# Designing a minibinder for a bacterial integron gene cassette protein

Target sequence: MNRAQAKRYKLHGSNARIIRGPSRDEVLGRLQTLPRGDGVLILEDLDHPHRYVQVLLQGDGFLRLEVRDDDPVRHLMNRSLSVERVADAFDGWMTEVHEPSRTGWRDAFRWHDISNELLGPGSSEH

Starting binder: MIKGKEFNLENLRKYLKEVNKLDEAGEPPKLTDEVMQEKLKLFIPLVEAKSDEEFDERFEGLSKQDQIFLESFWKRMNEEAEKEQ

Predicted complex (target, then binder):
């Protein structure tokens, strides 16, 4: 992924500063510092409003990871305890459309289709 | 957080398996064996703490995610102890 492609991505959430074109290590650092009660991290494709990934730190310590793949009606979710695997998901999701050989991050998760929750937090425009 | 004798590796392993059981509608487990082992290894220093001060220091060094997870475990253990009184 070149620098122009990277700049179309925006990492934000909670009270953290915005990062354009984040590295995996930058995503991991944000996951490791998510605050109690309002811990959210969002990585969005600014060119495609239905293409984003987000995570919510839930009250039991699980990370609710939600993925949109530029499909206005399709919404995938899982719950994970691993910040490393969630960082891999953010990085893999961001890079895979620019580097088609990038695969495998999806295999670390057991996905649930939550498309019927389209108006939930993961379906809102950022 | 108050460390009790219920805060041990055996109970933590059981708790991880319990939260990893099938959820509503038979959905697949949320954790892999690798993630479960990573969490168990991460928490060993807390289990082995010899004083409340040592425990608190080690607990405060954890991420908020890990602190919240352990608090949920501790809450579950207290609920179990209350039922057996």
């Amino acid at each position: 992924m070149n620098r122009a492609q990277a700049k179309r991505y925006k990492l934000h959430g909670s009270n953290a500063r915005i990062i354009r074109g984040p590295s995996r290590d930058e995503v991991l650092g944000r996951l490791q510092t998510l605050p109690r009660g309002d811990g959210v991290l969002i990585l969005e494709d600014l060119d495609h409003p239905h293409r984003y990934v987000q995570v919510l730190l839930q009250g039991d310590g699980f990370l609710r990871l939600e993925v949109r793949d530029d499909d206005p009606v399709r919404h995938l979710m899982n719950r994970s305890l691993s910040v490393e695997r969630v960082a891999d998901a953010f990085d893999g999701w961001m890079t895979e459309v620019h580097e088609p050989s990038r695969t495998g991050w999806r295999d670390a998760f057991r996905w649930h289709d939550i498309s019927n929750e389209l108006l939930g937090p993961g379906s809102s425009e950022h | 957080m108050i460390k009790g004798k219920e805060f041990n590796l055996e109970n933590l392993r059981k708790y991880l398996k319990e939260v990893n059981k099938l959820d509503e509608a038979g959905e697949p487990p949320k954790l892999t064996d690798e993630v479960m082992q990573e969490k168990l290894k991460l928490f060993i220093p807390l289990v082995e703490a010899k004083s409340d001060e040592e425990f608190d220091e080690r607990f405060e060094g954890l991420s908020k995610q890990d602190q919240i997870f352990l608090e949920s475990f501790w809450k579950r253990m207290n609920e179990e102890a209350e039922k057996e009184q």

All structures and outcomes here come from computation, not from experiment.

## Candidate 1

Binder loop residue Leu31 rests against target Phe62 and Leu81, helical Val35 meets target Ser82, and loop residue Ser63 grazes target Gln32. Is p.Leu31Trp/p.Val35Tyr/p.Ser63Leu tolerated without loss of predicted affinity?

Result: No, much of the predicted affinity is lost, and the start remains the running best. No reliable complex emerges, perhaps because the aromatic rings crowd sites that hold smaller side chains.

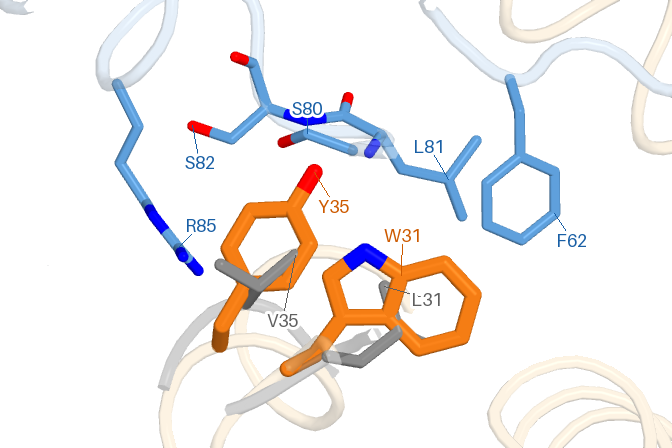
The swaps p.Val35Tyr/p.Leu31Trp near target Phe62, Leu81 and Ser82, with old side chains gray, new ones orange and target residues blue. Throughout, dashed lines are the polar contacts of just the one model drawn; the discussion ignores those that don't recur across predictions.

## Candidate 2

Binder Phe59, in helix 3, makes no lasting contact, while Lys64, in helix 4, lies against the similarly charged target Arg36. Does p.Phe59Tyr/p.Lys64Leu reduce modelled affinity?

Result: Yes, modelled affinity seems to fall sharply, so neither swap stays. The binder cannot be placed with confidence, which the old contacts do not explain.

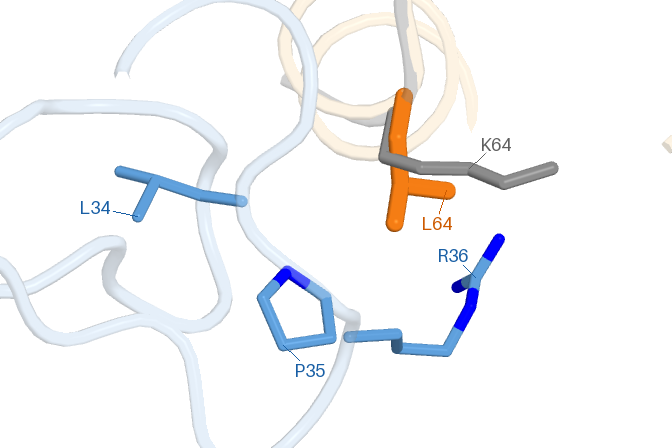
The swap p.Lys64Leu beside target Leu34, Pro35 and Arg36.

## Candidate 3

Binder loop residue Glu27 touches target His112, Lys39 in helix 2 hydrogen-bonds to the backbone of target Leu81, and Ser72 brushes target Gly59 and Asp60. What happens to binding in p.Glu27Tyr/p.Lys39Leu/p.Ser72Thr?

Result: Predicted binding drops steeply, and the candidate is discarded. Its placement is uncertain. Leucine cannot make lysine's side-chain hydrogen bond, which may contribute.

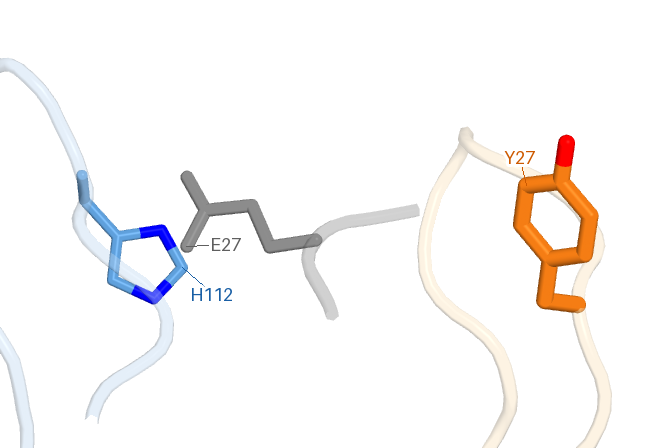
The swap p.Glu27Tyr, overlaid on the earlier pose near target His112.

## Candidate 4

Binder Glu34 skims target Arg85. Gln65, in helix 4, nestles among target Leu57, Gly61 and Leu63 and hydrogen-bonds to the target backbone at Gly61 and Leu81. Is p.Glu34Thr/p.Gln65Phe likely to hurt the interaction?

Result: Yes, it is predicted to hurt badly, and the start stands. No dependable binding mode appears, plausibly because phenylalanine adds bulk and cannot satisfy those backbone groups.

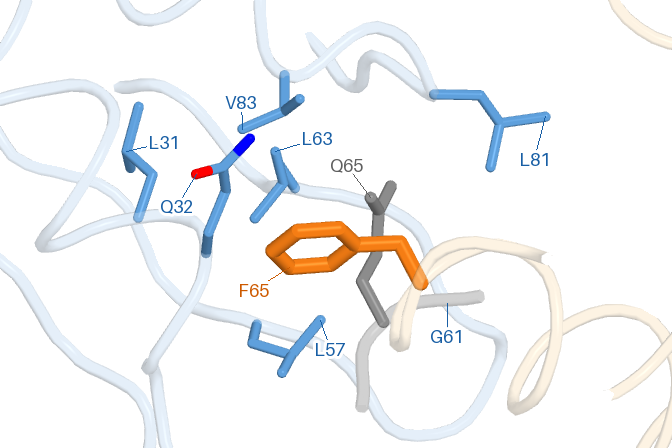
The swap p.Gln65Phe among target Leu57, Gly61, Leu63 and Leu81.

## Candidate 5

Binder Glu60, in helix 3, has no regular target partner, Ser63 grazes target Gln32, and Lys64 adjoins target Arg36. Does binding get worse or better with p.Glu60Ser/p.Ser63Leu/p.Lys64Leu?

Result: Better, by prediction, and this becomes the running best. Binder Leu63 settles against target Gln32, Leu64 covers target Pro35 and Arg36, and Ser60 stays uninvolved. Added nonpolar contact and relief of charge repulsion probably help, although Candidate 2 shows that Leu64 does not guarantee a gain.

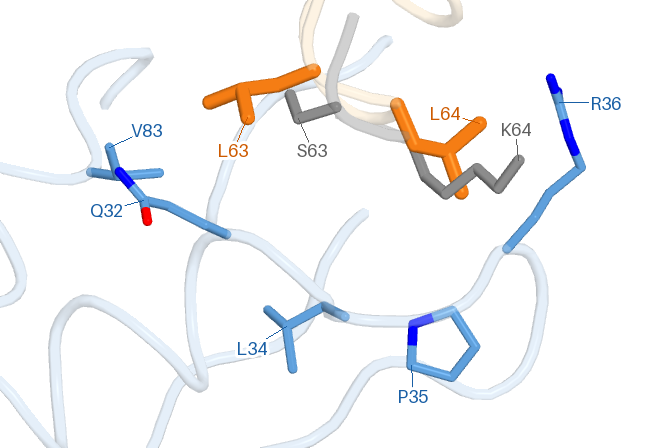
The swaps p.Lys64Leu/p.Ser63Leu near target Gln32, Pro35 and Arg36.

## Candidate 6

Binder Lys17, in helix 1, lacks a stable contact, while Leu31 meets target Phe62, Ser80 and Leu81. Is p.Lys17Glu/p.Leu31Ile tolerated without loss of computed affinity?

Result: Yes, computed affinity even improves, and both swaps carry forward. Binder Ile31 retains target Phe62 and Leu81 but leaves Ser80, and Glu17 finds no partner. These contacts do not account for the gain.

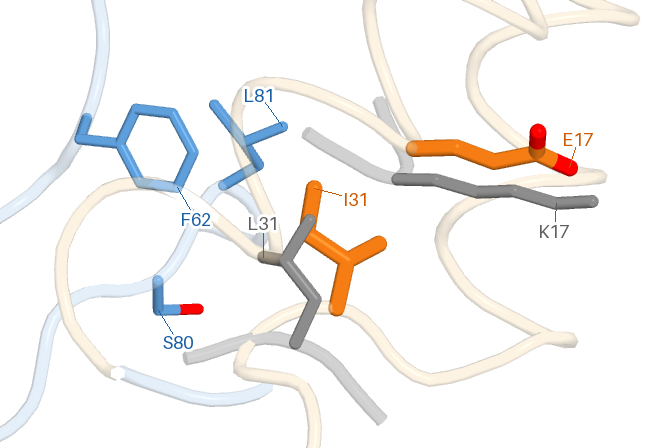
The swaps p.Leu31Ile/p.Lys17Glu, shown with target Phe62, Ser80 and Leu81.

## Candidate 7

Binder loop residue Glu24 has no steady partner, Leu64 covers target Pro35 and Arg36, and Ser72, in helix 4, touches target Asp60. Does p.Glu24Leu/p.Leu64Glu/p.Ser72Gly reduce predicted affinity?

Result: Yes, predicted affinity seems to decrease, so Candidate 6 stays. Binder Glu64 forms a salt bridge with target Arg36 but leaves Pro35, Gly72 loses its contact, and Leu24 only brushes target Arg110. The bridge may not repay the lost packing and glycine's tendency to loosen a helix.

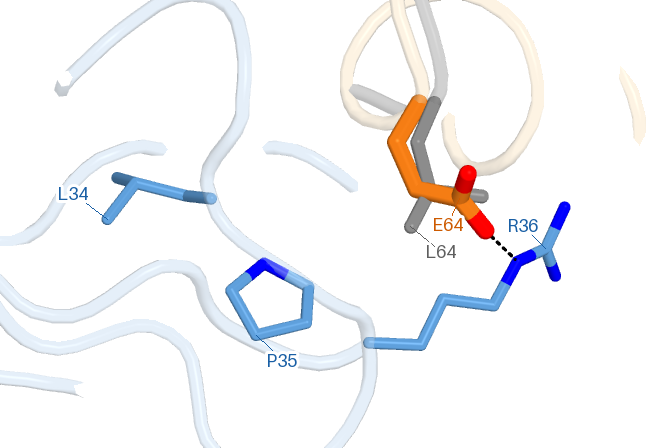
The swap p.Leu64Glu beside target Pro35 and Arg36.

## Candidate 8

Binder Val19 (helix 1), Glu27 and Phe69 (helix 4) rest on target Phe62, His112 and Leu81, respectively. What happens to binding in p.Val19Thr/p.Glu27Gln/p.Phe69Tyr?

Result: Modelled binding falls a long way, and the swaps are dropped. Binder Tyr69 still meets target Leu81, but the binder shifts, Thr19 and Gln27 disengage, and Ile31 loses target Leu81. Adding hydroxyls around a hydrophobic patch may unsettle it.

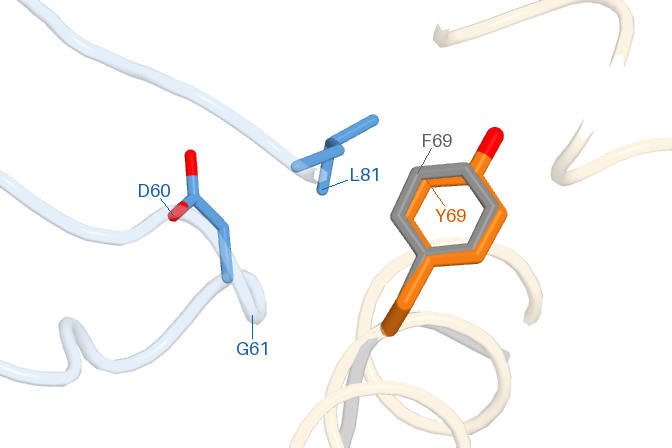
The swap p.Phe69Tyr near target Asp60, Gly61 and Leu81.

## Candidate 9

Binder Asp23, in a loop, forms a salt bridge with target Arg79, as Glu71 in helix 4 does with target Arg36. Is p.Asp23Gln/p.Glu71Asp likely to hurt the interaction?

Result: Yes, the predicted harm is severe, and nothing is kept. The complex is poorly defined. Neutralizing one acid and shortening the other could disrupt both bridges.

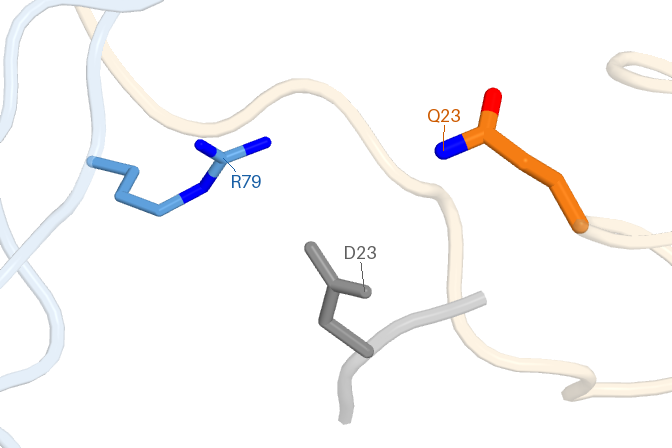
The swap p.Asp23Gln, overlaid on the earlier pose near target Arg79.

## Candidate 10

Binder Leu63 touches target Gln32. In helix 4, Ile68 lies against target Arg36, Asp60 and Gly61, and Phe69 against target Leu81. Does binding get worse or better with p.Leu63Phe/p.Ile68Met/p.Phe69Tyr?

Result: Much worse, by prediction, so Candidate 6 holds. Binder Phe63 keeps target Gln32, Met68 meets target Arg36, Leu57 and Gly59, and Tyr69 adds target Phe62. However, binder Gln65 loses target Leu63, suggesting that the reshaped helix fits less snugly.

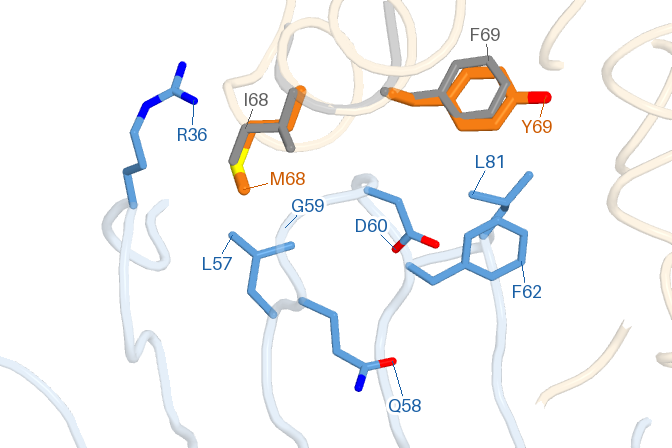
The swaps p.Ile68Met/p.Phe69Tyr near target Arg36, Leu57, Phe62 and Leu81.

## Candidate 11

Binder Tyr15, in helix 1, and Phe59 make no consistent target contact, while Leu63 leans on target Gln32. Is p.Tyr15Leu/p.Phe59Tyr/p.Leu63Thr tolerated without loss of expected affinity?

Result: No, expected affinity drops heavily, and the candidate is set aside. No trustworthy arrangement emerges. Threonine offers less nonpolar surface, and losing Tyr15 might disturb the binder's own fold.

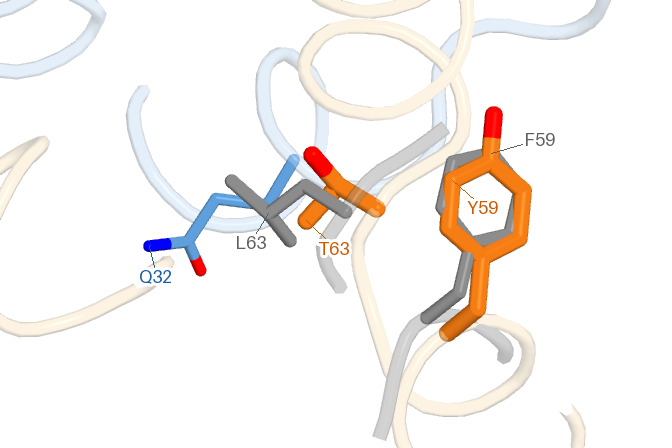
The swaps p.Leu63Thr/p.Phe59Tyr, shown with target Gln32.

## Candidate 12

Binder loop residue Pro28 touches target Arg110, Ile31 meets target Phe62 and Leu81, and Gln65 bonds to the target backbone. Does p.Pro28Ser/p.Ile31Met/p.Gln65Ile reduce computed affinity?

Result: Yes, computed affinity seems far lower, leaving the running best unchanged. Binder Ile65 adds target Val83 but forfeits the hydrogen bonds. Met31 loses target Phe62, and Ser28 only skims target Asn78 and His112, though binder Pro29 gains target Arg79. Together with Candidate 4, this suggests that nonpolar packing cannot replace glutamine's bonds.

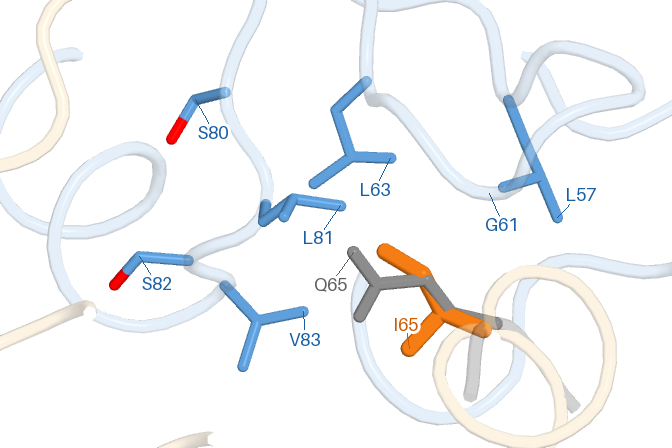
The swap p.Gln65Ile among target Leu57, Gly61, Leu63 and Val83.

## Candidate 13

Binder Val19 touches target Phe62, loop residue Thr32 has no lasting partner, and Leu63 meets target Gln32. What happens to binding in p.Val19Ile/p.Thr32Leu/p.Leu63Asp?

Result: Predicted binding goes far down, and no swap is retained. The binder finds no convincing position. Replacing leucine's packing surface with a short acid is one possible cause.

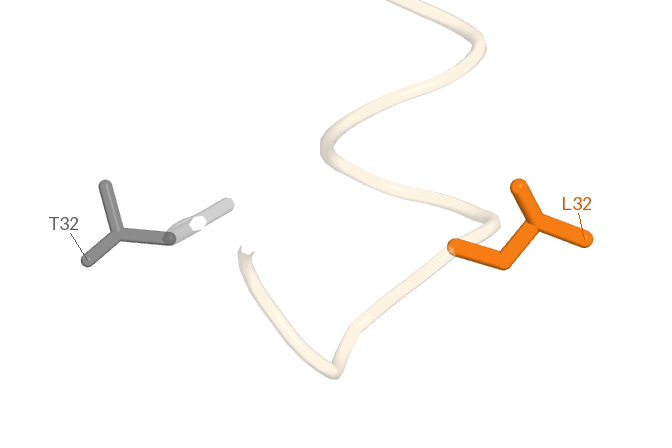
The swap p.Thr32Leu, overlaid on the earlier pose, with no target residue near enough to draw.

## Candidate 14

Binder Glu24 lacks a regular contact, while Leu63 meets target Gln32 and Leu64 covers target Pro35 and Arg36. Is p.Glu24Ser/p.Leu63Gln/p.Leu64Trp likely to hurt the interaction?

Result: Yes, it is expected to hurt, so Candidate 6 remains. Binder Gln63 merely grazes target Gln32, Val83 and Glu84, Trp64 loses target Pro35, and Ser24 stays unengaged. Although binder Gln65 gains target Val83, the leucines seem to fit this surface better.

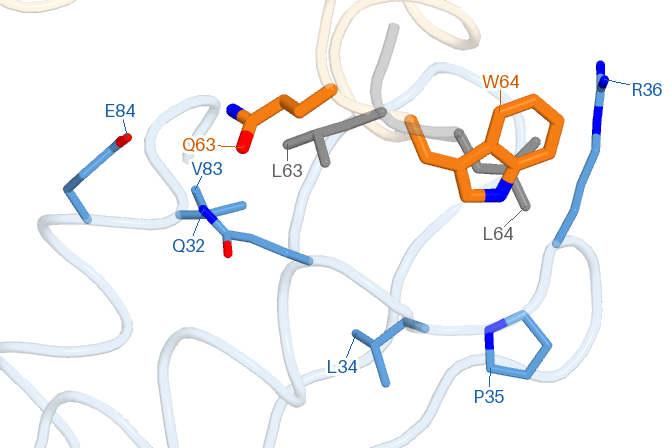
The swaps p.Leu64Trp/p.Leu63Gln near target Gln32, Pro35, Arg36 and Val83.

## Candidate 15

Binder Lys39 lies along target Leu81 and bonds to its backbone, while Leu64 covers target Pro35 and Arg36. Does binding get worse or better with p.Lys39Val/p.Leu64Asp?

Result: Far worse, as modelled, and both swaps are rejected. Binder Asp64 hydrogen-bonds to the backbone of target Arg36, but Val39 disengages. The binder shifts, pulling Ile31 off target Leu81 and Val35 off target Ser82. Lys39 may therefore help anchor helix 2.

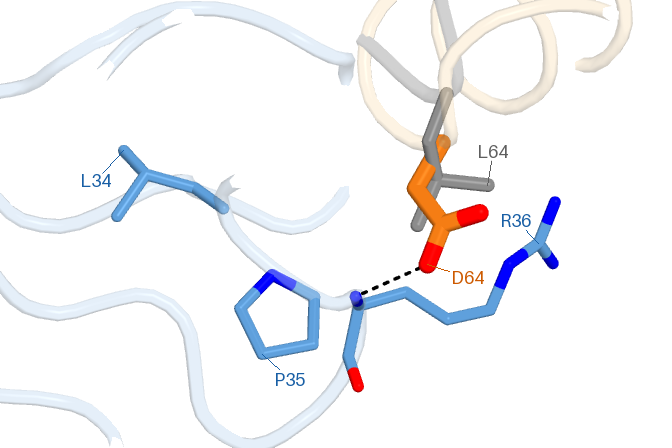
The swap p.Leu64Asp beside target Pro35 and Arg36.

## Candidate 16

Binder Glu27 touches target His112, Ile31 meets target Phe62 and Leu81, and Phe59 has no steady partner. Is p.Glu27Tyr/p.Ile31Leu/p.Phe59Tyr tolerated without loss of predicted affinity?

Result: Yes, predicted affinity even improves, making this the running best. Binder Tyr27 spreads over target Met77, His112, Ile114 and Glu117, hydrogen-bonding to the last. The restored Leu31 regains target Ser80, while Tyr59 stays uninvolved. Binder Pro29 now meets target Phe62 and Arg79, and its backbone bonds to target Asn78.

The ring and hydroxyl of Tyr27 plausibly help seat the loop. The swap is not isolated, however, and it also appears in the poorly rated Candidate 3, so its companions matter.

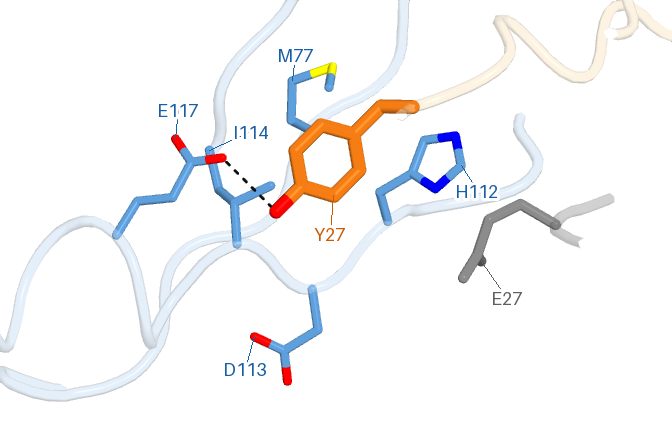
The swap p.Glu27Tyr near target Met77, His112, Ile114 and Glu117, with the old binder overlaid on the new pose.

## Candidate 17

Binder Tyr27 bonds to target Glu117, Glu34 in helix 2 now forms a salt bridge with target Arg85, and Ile68 lies against target Arg36, Leu57 and Gly59 through Gly61. Does p.Tyr27Trp/p.Glu34Gln/p.Ile68Gln reduce modelled affinity?

Result: Yes, modelled affinity seems to plunge, and the swaps are discarded. No reliable complex appears. Losing a hydroxyl, a charge and a hydrophobic side chain could each contribute.

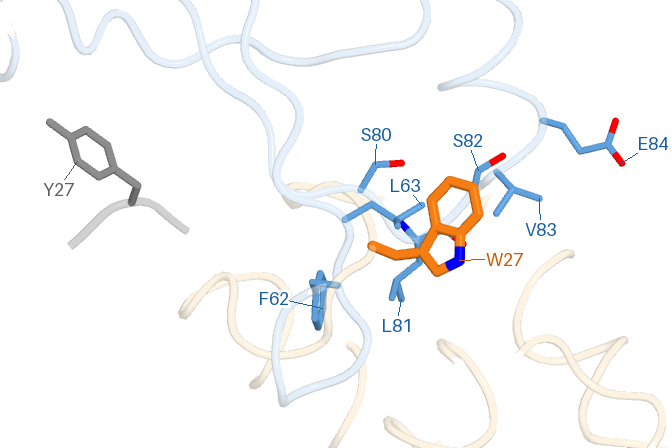
The swap p.Tyr27Trp, overlaid on the earlier pose and shown with target Phe62, Leu81 and Val83.

## The final design and what the target wants

The overall best is Candidate 16: MIKGKEFNLENLRKYLEEVNKLDEAGYPPKLTDEVMQEKLKLFIPLVEAKSDEEFDERYSGLLLQDQIFLESFWKRMNEEAEKEQ

It carries p.Lys17Glu/p.Glu27Tyr/p.Phe59Tyr/p.Glu60Ser/p.Ser63Leu/p.Lys64Leu. Its interface is modelled with confidence, and it is predicted to bind far better than the start.

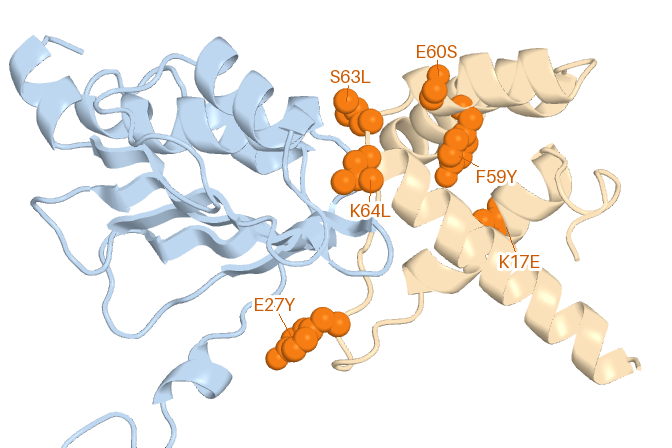
The final complex, with the target pale blue, the binder pale orange and side chains that differ from the start as orange spheres.

Because every candidate combines swaps, preferences at single positions are inferences. At the center, the predictions favor hydrophobic binder residues around target Phe62 and Leu81: Val19, Pro29, Phe69, and leucine or isoleucine at 31. Nearby, they favor compact Val35 against target Ser82 and Ile68 against target Leu57 and the adjoining loop. Binder Gln65 and Lys39 supply polar groups that reach the target backbone.

Around that center, the predictions favor binder Tyr27 by target His112 and Glu117, and leucines at 63 and 64 against target Gln32, Pro35 and Arg36. The binder's acids complement the target's arginines: Asp23 with Arg79, Glu34 and Glu38 with Arg85, and Glu71 with Arg36.

The predictions disfavor combinations that make binder position 39 or 65 nonpolar, put bulky rings at 31 and 35, add a hydroxyl at 69, neutralize or shorten the bridging acids, or replace Leu63, Leu64 or Ile68.